Scientist: The target is a putative fused transcriptional regulator/phosphomethylpyrimidine kinase from Nocardiopsaceae, possibly just one domain: MAFSDTASADLRRRIIDDIRALADFLDLNPDLPLGPHTRVEMVYFPHTDTEDEAFDEVADVAALLGRIPAWEGEHYVVEHTHGAGRYRAVAIPDDVRAAYRAWLTYTGHVRPD

The starting binder is a nanobody, numbered sequentially along its chain: EVQLQASGGGLVQAGGSLRLSCAASRSVDDMRLMGWYRQAPGKQRELVASIASSGRIYYPDSVKGRFAISRDNAENTVYLQMNSLKPEDTAVYYCNTLDRLFNEFWGQGTQVTVSS

Computed backbone of the complex, before any changes:
């Protein structure tokens, strides 16, 4: 089963190259603060027709990482941590997304699509 | 509720093989992720194989190439084939599953002892 929202091979390579370039930039600019709580995060969000399919993709990532997914608040998450860096797959339940969209519409900040 | 029954452990000589079985009381199709863990005395429990509902499989380097996880949907059973066993594989082995309602279930352990 393929993942629902993956970058093309060229774009994937560019994202990875951009991460390396950001590290070089920080190394060359030591006056920019990096604190003890600084984190670097990569996030994959499944883009599926049903939420159950999105939860299945998080479990697929969990199998690739040798980990078990868990709830982090209202998000279903699996992650790989390497020092200050982490890679995450995140699925958000439909009712949580619907509540956020309703909040945005009520406040007038952002029109839902 | 899911009940998991692990079996197939025993005493085996180094270089030997064992096949563990984990029979589930419900369809394994209802499970997002199923796995085998082991725990040796004085050590933390560690994952040794997992299989997602999609069929994606994980093994840590310590067992890769020697262990094989599989499932049989008709028998509602998950297997762990353990080949080329070493004394350091000695542990209690547990099966575990995560269902589609996000519940986690554990089987009782089965002892595997590998003599040198």
């Amino acid at each position: 089963m393929a993942f629902s929202d993956t970058a093309s091979a060229d774009l994937r390579r560019r994202i990875i190259d951009d991460i390396r370039a950001l590290a070089d930039f920080l190394d060359l600019n030591p006056d920019l603060p990096l604190g003890p709580h600084t984190r670097v995060e990569m996030v994959y969000f499944p883009h599926t027709d049903t939420e159950d399919e999105a939860f299945d993709e998080v479990a697929d990532v969990a199998a690739l990482l040798g980990r078990i997914p868990a709830w982090e608040g209202e998000h279903y998450v699996v992650e790989h941590t390497h020092g200050a860096g982490r890679y995450r797959a995140v699925a958000i339940p439909d009712d949580v997304r619907a509540a956020y969209r309703a909040w945005l519409t009520y406040t007038g900040h952002v029109r839902p699509d | 509720e899911v009940q998991l029954q692990a079996s197939g452990g025993g005493l085996v000589q180094a270089g030997g093989s064992l096949r563990l079985s984990c029979a589930a009381s419900r369809s394994v199709d209802d499970m997002r992720l199923m796995g085998w863990y082991r725990q040796a005395p004085g050590k933390q429990r560690e994952l040794v194989a997992s299989i997602a509902s999609s069929g994606r499989i994980y093994y840590p380097d310590s067992v890769k190439g020697r262990f094989a996880i599989s499932r049989d949907n008709a028998e509602n059973t998950v297997y762990l084939q353990m080949n080329s066993l070493k004394p350091e594989d000695t542990a209690v082995y547990y099966c575990n599953t995560l269902d589609r309602l996000f519940n986690e279930f554990w089987g009782q352990g089965t002892q595997v002892t590998v003599s040198s």

Where do they meet?

Colleague: On a helical stretch of the target from Asp52 to Leu65, the following loop through Pro69, strand residues Ala70, Trp71 and Tyr76, and the N-terminal Met1 and Phe3. All structures and binding effects here are computed, and none has been tested experimentally.

Scientist: The first trial is Phe102Trp, in the binder's CDR3. How does it affect binding?

Colleague: Predicted binding suffers badly. Phe102 rests against the target's Phe55, Trp71 and Tyr76, but with tryptophan no reliable pose emerges. The larger ring may not fit there.

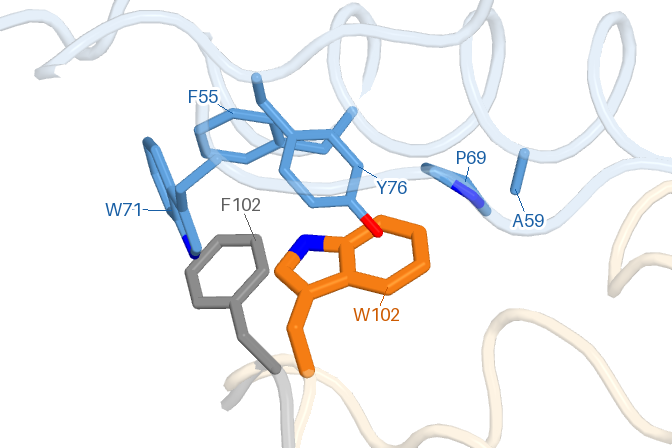
Phe102Trp near target Phe55, Trp71 and Tyr76, with the old side chain gray, the new one orange and target residues blue. Each close-up shows one of several predicted models, with close polar atoms joined by dashes; some don't hold up in repeat predictions, and the text doesn't count them.

Scientist: Suppose Arg32Glu in CDR1, Ser50Arg in CDR2 and Arg100Ser in CDR3 were present. Would it be a poorer binder?

Colleague: Yes, far poorer in the prediction, with no dependable pose. Both original arginines form salt bridges with the target's Asp52 and Asp56, while Ser50 only grazes its Ala63. Removing those positive charges and putting glutamate near the aspartates is the likely problem, though no replacement is isolated.

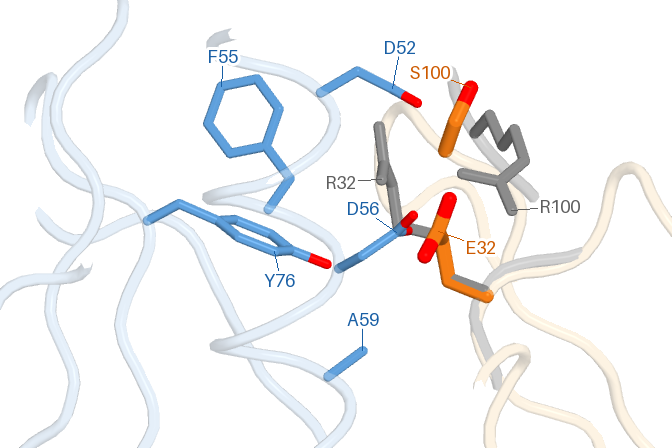
Arg32Glu and Arg100Ser laid onto the earlier design's pose, near target Asp52 and Asp56.

Scientist: With Ala52Ser and Ser53Arg in CDR2, does it still hold on as well?

Colleague: Yes, and it is predicted to hold better. Both positions previously just brushed the target. Now Ser52 hydrogen-bonds to target Asp60 and Arg53 forms salt bridges with target Asp52 and Asp56, although the binder's Tyr58 leaves target Ala63. A hydroxyl and a positive charge both suit an acidic helix, so either could help. This becomes the best design so far.

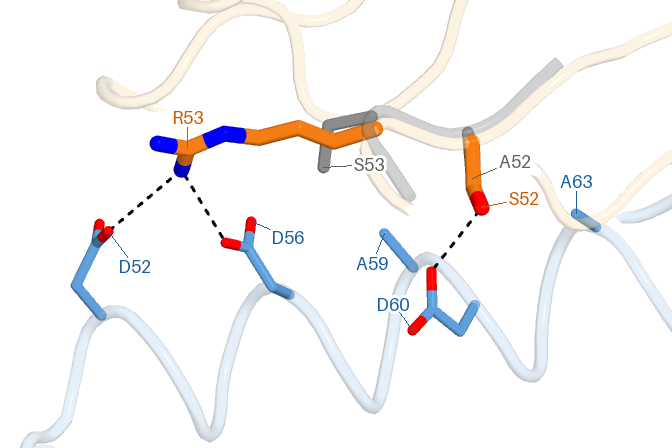
Ala52Ser and Ser53Arg beside target Asp52, Asp56 and Asp60.

Scientist: Consider Arg56Phe, also in CDR2. Does it raise, lower or preserve binding?

Colleague: It raises predicted binding. Arginine lies against the target's Phe3, Asp60 and Leu64 and hydrogen-bonds to the Met1 backbone. Phenylalanine gives up that bond but packs against all of them, Met1 included. This largely oily patch apparently prefers a ring to a charge. The replacement carries forward.

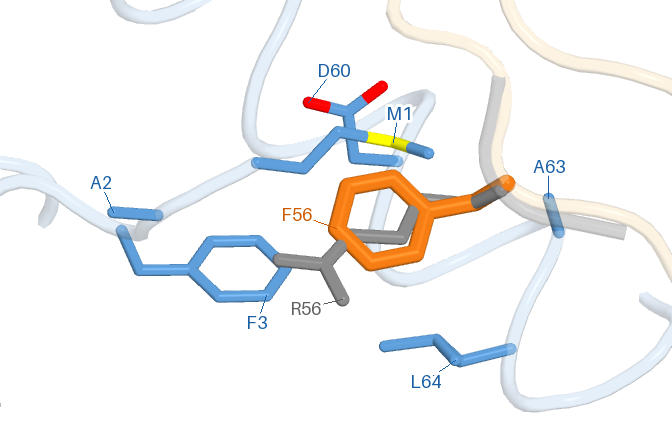
Arg56Phe among target Met1, Phe3, Asp60 and Leu64.

Scientist: What is the effect of Ser52Ala and Phe56Arg, with Leu101Gln in CDR3?

Colleague: Modelled binding suffers. Alanine cannot keep the hydrogen bond to target Asp60, and arginine returns to the oily patch, restoring its bond to the Met1 backbone. Neither residue at binder position 101 makes steady contact. Undoing Arg56Phe probably explains at least part of the loss. The best design so far stays.

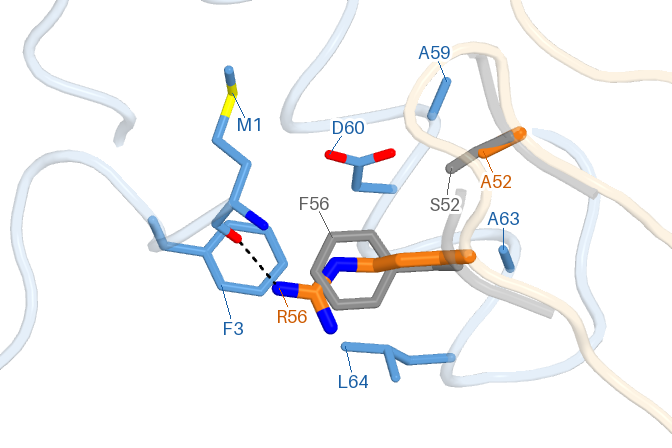
Phe56Arg and Ser52Ala near target Met1, Phe3, Asp60 and Leu64.

Scientist: Would Leu98Ile, Arg100Lys and Phe102Asn, all in CDR3, make a poorer binder?

Colleague: No, the prediction is a better one. Position 98 shifts its packing from target Pro69 to Ile68, and Lys100 keeps the salt bridge to target Asp52. Asn102 gives up Phe55 and Trp71 on the target but hydrogen-bonds to Tyr76 and the Pro69 backbone. The binder's Arg32 also gains packing on target Ala59 and Tyr76, and its Leu33 on Pro69. A smaller, polar residue at 102 may let the loops settle closer, but the credit belongs to the set, which becomes the best design so far.

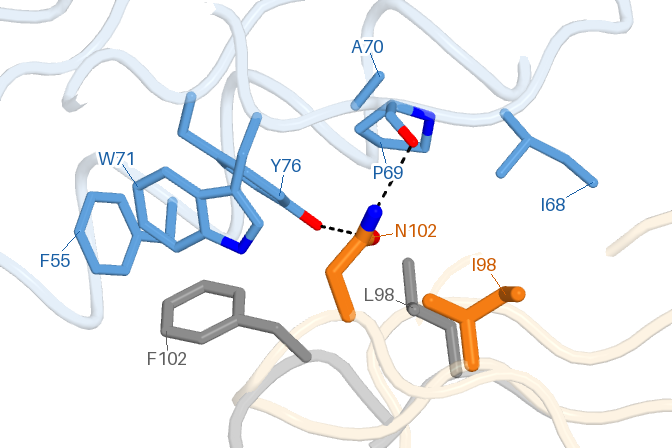
Phe102Asn and Leu98Ile near target Ile68, Pro69, Trp71 and Tyr76.

Scientist: Does a variant with Leu101Arg and Glu104Gln in CDR3 hold on as well?

Colleague: Yes, about as well in the model. Position 101 now hydrogen-bonds to target Trp71 through its own backbone, which arginine does equally well, and 104 only skims target Ile68 either way. The binder's Arg53 regains a salt bridge to target Asp52 without evident benefit. Neither replacement is kept.

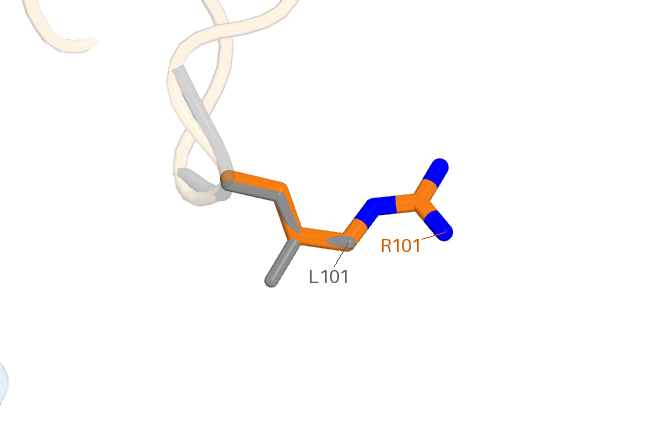
Leu101Arg, with no target residue close enough to draw.

Scientist: Take Ser54Met and Tyr58Gln in CDR2. Does binding rise, fall or stay level?

Colleague: It is predicted to fall sharply. Methionine loses serine's hydrogen bond to target Asp60 and its contact with Met1. Glutamine trades tyrosine's packing on target Leu65 and Gly66 for contact with Leu64, including a hydrogen bond to its backbone. The binder's Leu33 also leaves target Pro69. Losing either the hydroxyl at 54 or the ring at 58 could be responsible, and both replacements are dropped.

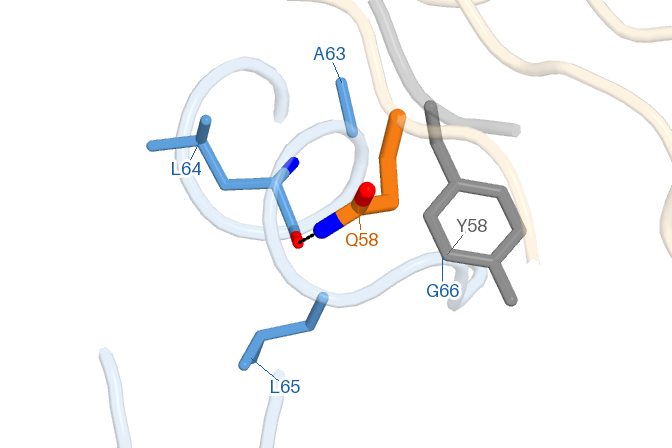
Tyr58Gln beside target Leu64, Leu65 and Gly66.

Scientist: How would you characterise Phe56Ser together with Asn96Trp in CDR3?

Colleague: Unfavourable for predicted binding, so neither stays. Serine hydrogen-bonds to target Asp60 but abandons Met1, Phe3 and Leu64. Trp96 packs on target Ile68, which asparagine hardly reached, yet the binder's Ile98 loses that contact, and its Leu33 and Leu47 leave target Ala63 and Gly66. The new contacts seemingly cannot repay so much lost packing.

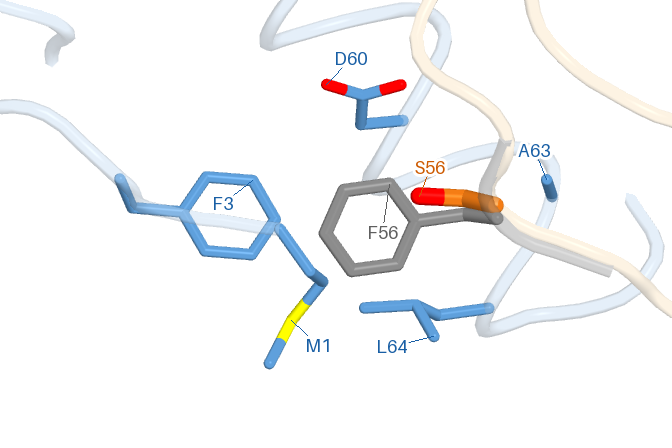
Phe56Ser near target Met1, Phe3, Asp60 and Leu64.

Scientist: Suppose the binder had Ser54Tyr, Phe56Lys and Asn102Arg. Would it be poorer?

Colleague: Yes, it is expected to be much poorer. Tyr54 hydrogen-bonds to target Asp56 instead of Asp60, and Lys56 loses target Met1. Arg102 lies against target Trp71 and Tyr76 without asparagine's hydrogen bonds, and the packing gained earlier by the binder's Arg32 and Leu33 disappears. The blame cannot be divided, and nothing carries forward.

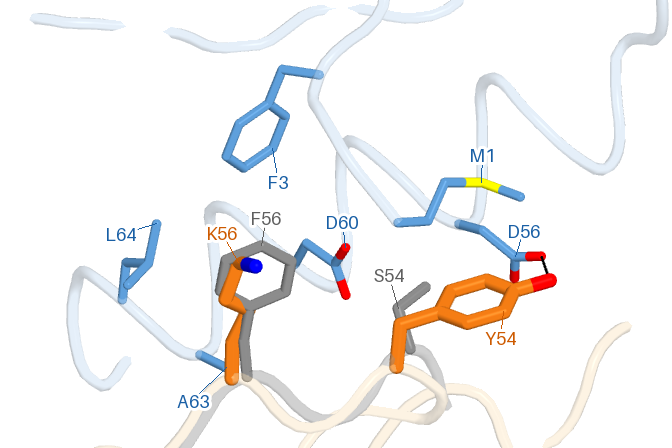
Phe56Lys and Ser54Tyr near target Met1, Phe3, Asp56 and Asp60.

Scientist: With Ser54Arg, Phe56Pro and, in CDR3, Asn103Glu, does it hold on as well?

Colleague: No, its modelled hold is far weaker, and the set is discarded. Arg54 turns the hydrogen bond with target Asp60 into a salt bridge, but Pro56 loses target Met1 and Phe3 and may strain the loop. Position 103 has no steady contact either way, while other binder contacts are reshuffled. An added salt bridge evidently guarantees nothing.

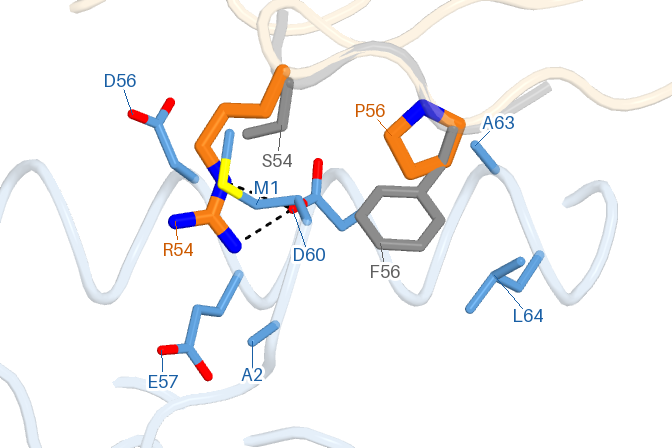
Phe56Pro and Ser54Arg near target Met1, Asp56, Asp60 and Leu64.

Scientist: Consider Leu33Ile in CDR1, with Ile57Val and Tyr58Lys in CDR2. Which way does binding go?

Colleague: Down, by the prediction. Ile33 keeps target Pro69 but swaps Ala63 for Ala59, and position 57 stays marginal. Lys58 touches target Leu64 instead of Leu65 and Gly66. The binder's Ser50 gains a hydrogen bond to the target's Ala63 backbone. As with glutamine at 58, losing tyrosine's flat ring may matter, though neither change is isolated. The best design so far stands.

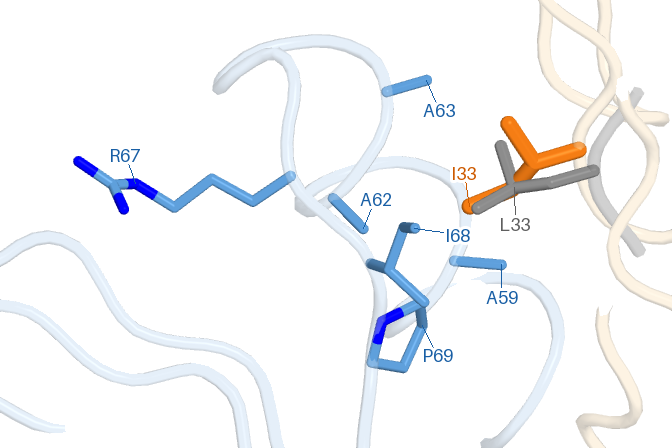
Leu33Ile near target Ala59, Ala63 and Pro69.

Scientist: What effect does the binder replacement Ser52Asn have alone?

Colleague: Predicted binding suffers severely, so serine stays. It sits against target Asp60 and hydrogen-bonds to it, whereas asparagine yields no trustworthy pose. Asparagine can donate hydrogen bonds too, but alanine and serine both fit here, which suggests that space is the limit.

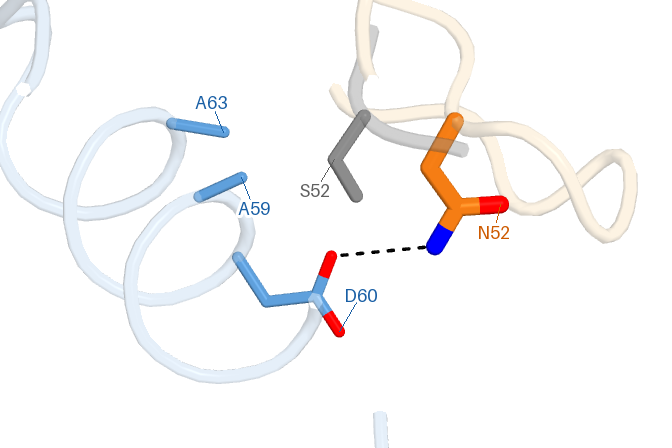
Ser52Asn beside target Ala59, Asp60 and Ala63.

Scientist: Would Ser54Arg with Asn102Trp make a poorer binder?

Colleague: Yes, a far poorer one in the model, and neither is kept. Arg54 again forms a salt bridge with target Asp60. Trp102 packs on target Phe55, Trp71 and Tyr76, but asparagine's hydrogen bonds vanish. As with arginine at 102, the binder's Arg32 and Leu33 lose packing. Bulk there may prop the surfaces apart, though Arg54 could share the blame.

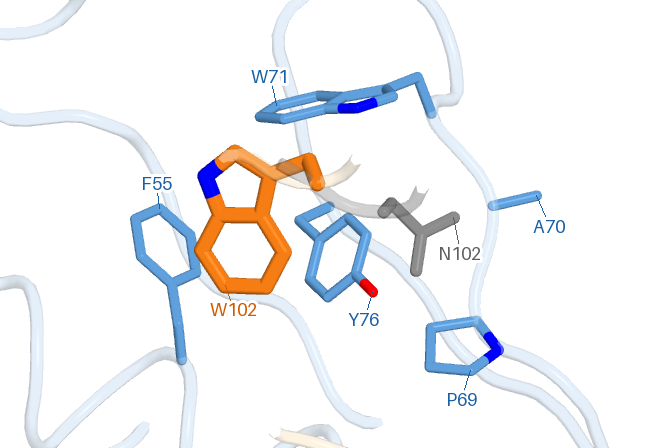
Asn102Trp near target Phe55, Pro69, Trp71 and Tyr76.

Scientist: Does the Ser54Thr variant still hold onto the target as well?

Colleague: Yes, just about as well, as predicted. Threonine keeps the hydrogen bond to target Asp60, packing on Asp56 and Asp60 rather than Met1. A small hydroxyl side chain seems to be what suits this spot. With no clear gain, serine stays.

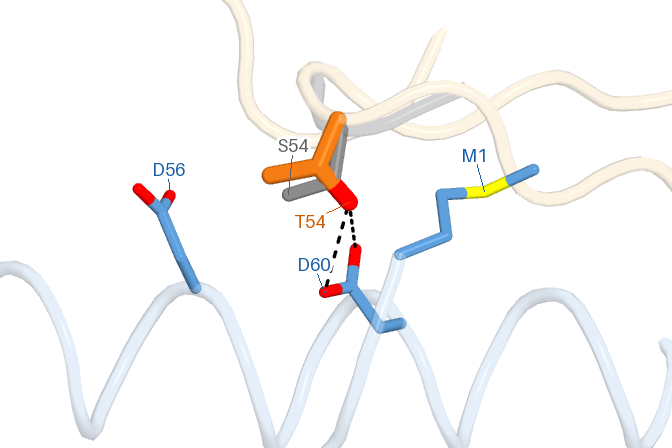
Ser54Thr near target Met1, Asp56 and Asp60.

Scientist: Consider Leu101Arg by itself. Does it raise, lower or preserve binding?

Colleague: It preserves predicted binding. The binder's backbone still hydrogen-bonds to target Trp71, and the side chain appears to contribute little. Leucine remains.

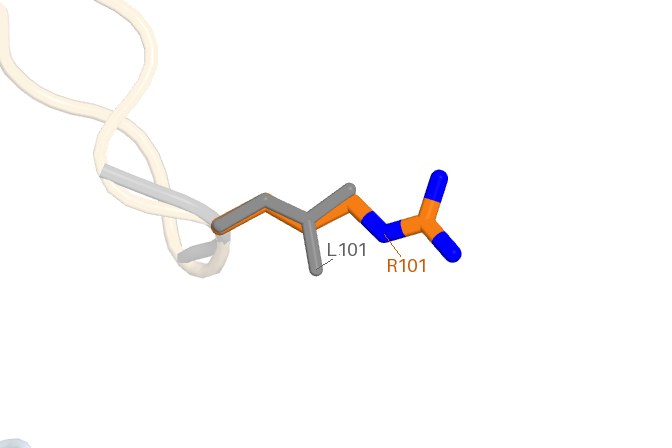
Leu101Arg, with no target residue near enough to show.

Scientist: And how would you characterise Leu33Met?

Colleague: Neutral: computed binding is essentially unaltered. Methionine keeps leucine's packing on target Ala63 and Pro69 and also reaches Ala59 and Ala62. Its greater flexibility might offset the added contact, but the contacts alone do not explain the tie. Leucine stays here too.

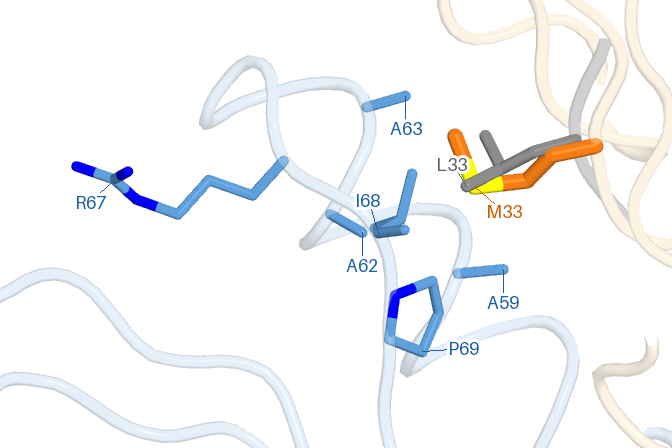
Leu33Met near target Ala59, Ala62, Ala63 and Pro69.

Scientist: Which design is best overall?

Colleague: The one carrying Ala52Ser, Ser53Arg, Arg56Phe, Leu98Ile, Arg100Lys and Phe102Asn. It is predicted to bind far better than the start, with a confidently modelled interface. Its sequence is: EVQLQASGGGLVQAGGSLRLSCAASRSVDDMRLMGWYRQAPGKQRELVASISRSGFIYYPDSVKGRFAISRDNAENTVYLQMNSLKPEDTAVYYCNTIDKLNNEFWGQGTQVTVSS

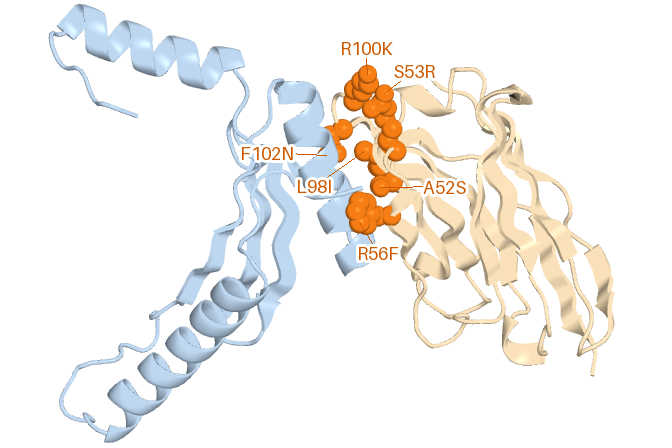
The whole final complex, with the target pale blue, the binder pale orange and side chains that differ from the start as orange spheres.

Scientist: So what does this target want from a binder?

Colleague: The predictions favor positive charges facing the target's Asp52 and Asp56, supplied by binder Arg32, Arg53 and Lys100. Target Asp60 suits small hydroxyl groups: serine at binder position 52, and serine or threonine at 54. The patch formed by target Met1, Phe3 and Leu64 prefers phenylalanine at 56.

Along the target's Ala63 to Pro69 stretch, the favored packing comes from binder leucine or methionine at 33, Leu47, Tyr58 and Ile98. At 102, the best design has a compact asparagine bonding to target Tyr76 and the Pro69 backbone, while 101 works through its backbone and accepts leucine or arginine.

The predictions argue against asparagine at 52 and tryptophan at 102. Less certainly, since those replacements came in groups, they also discourage large side chains at 54, arginine at 102, and removing the positive charges at 32 and 100. Avoid giving up the ring at 56, and probably the one at 58, even for a new hydrogen bond.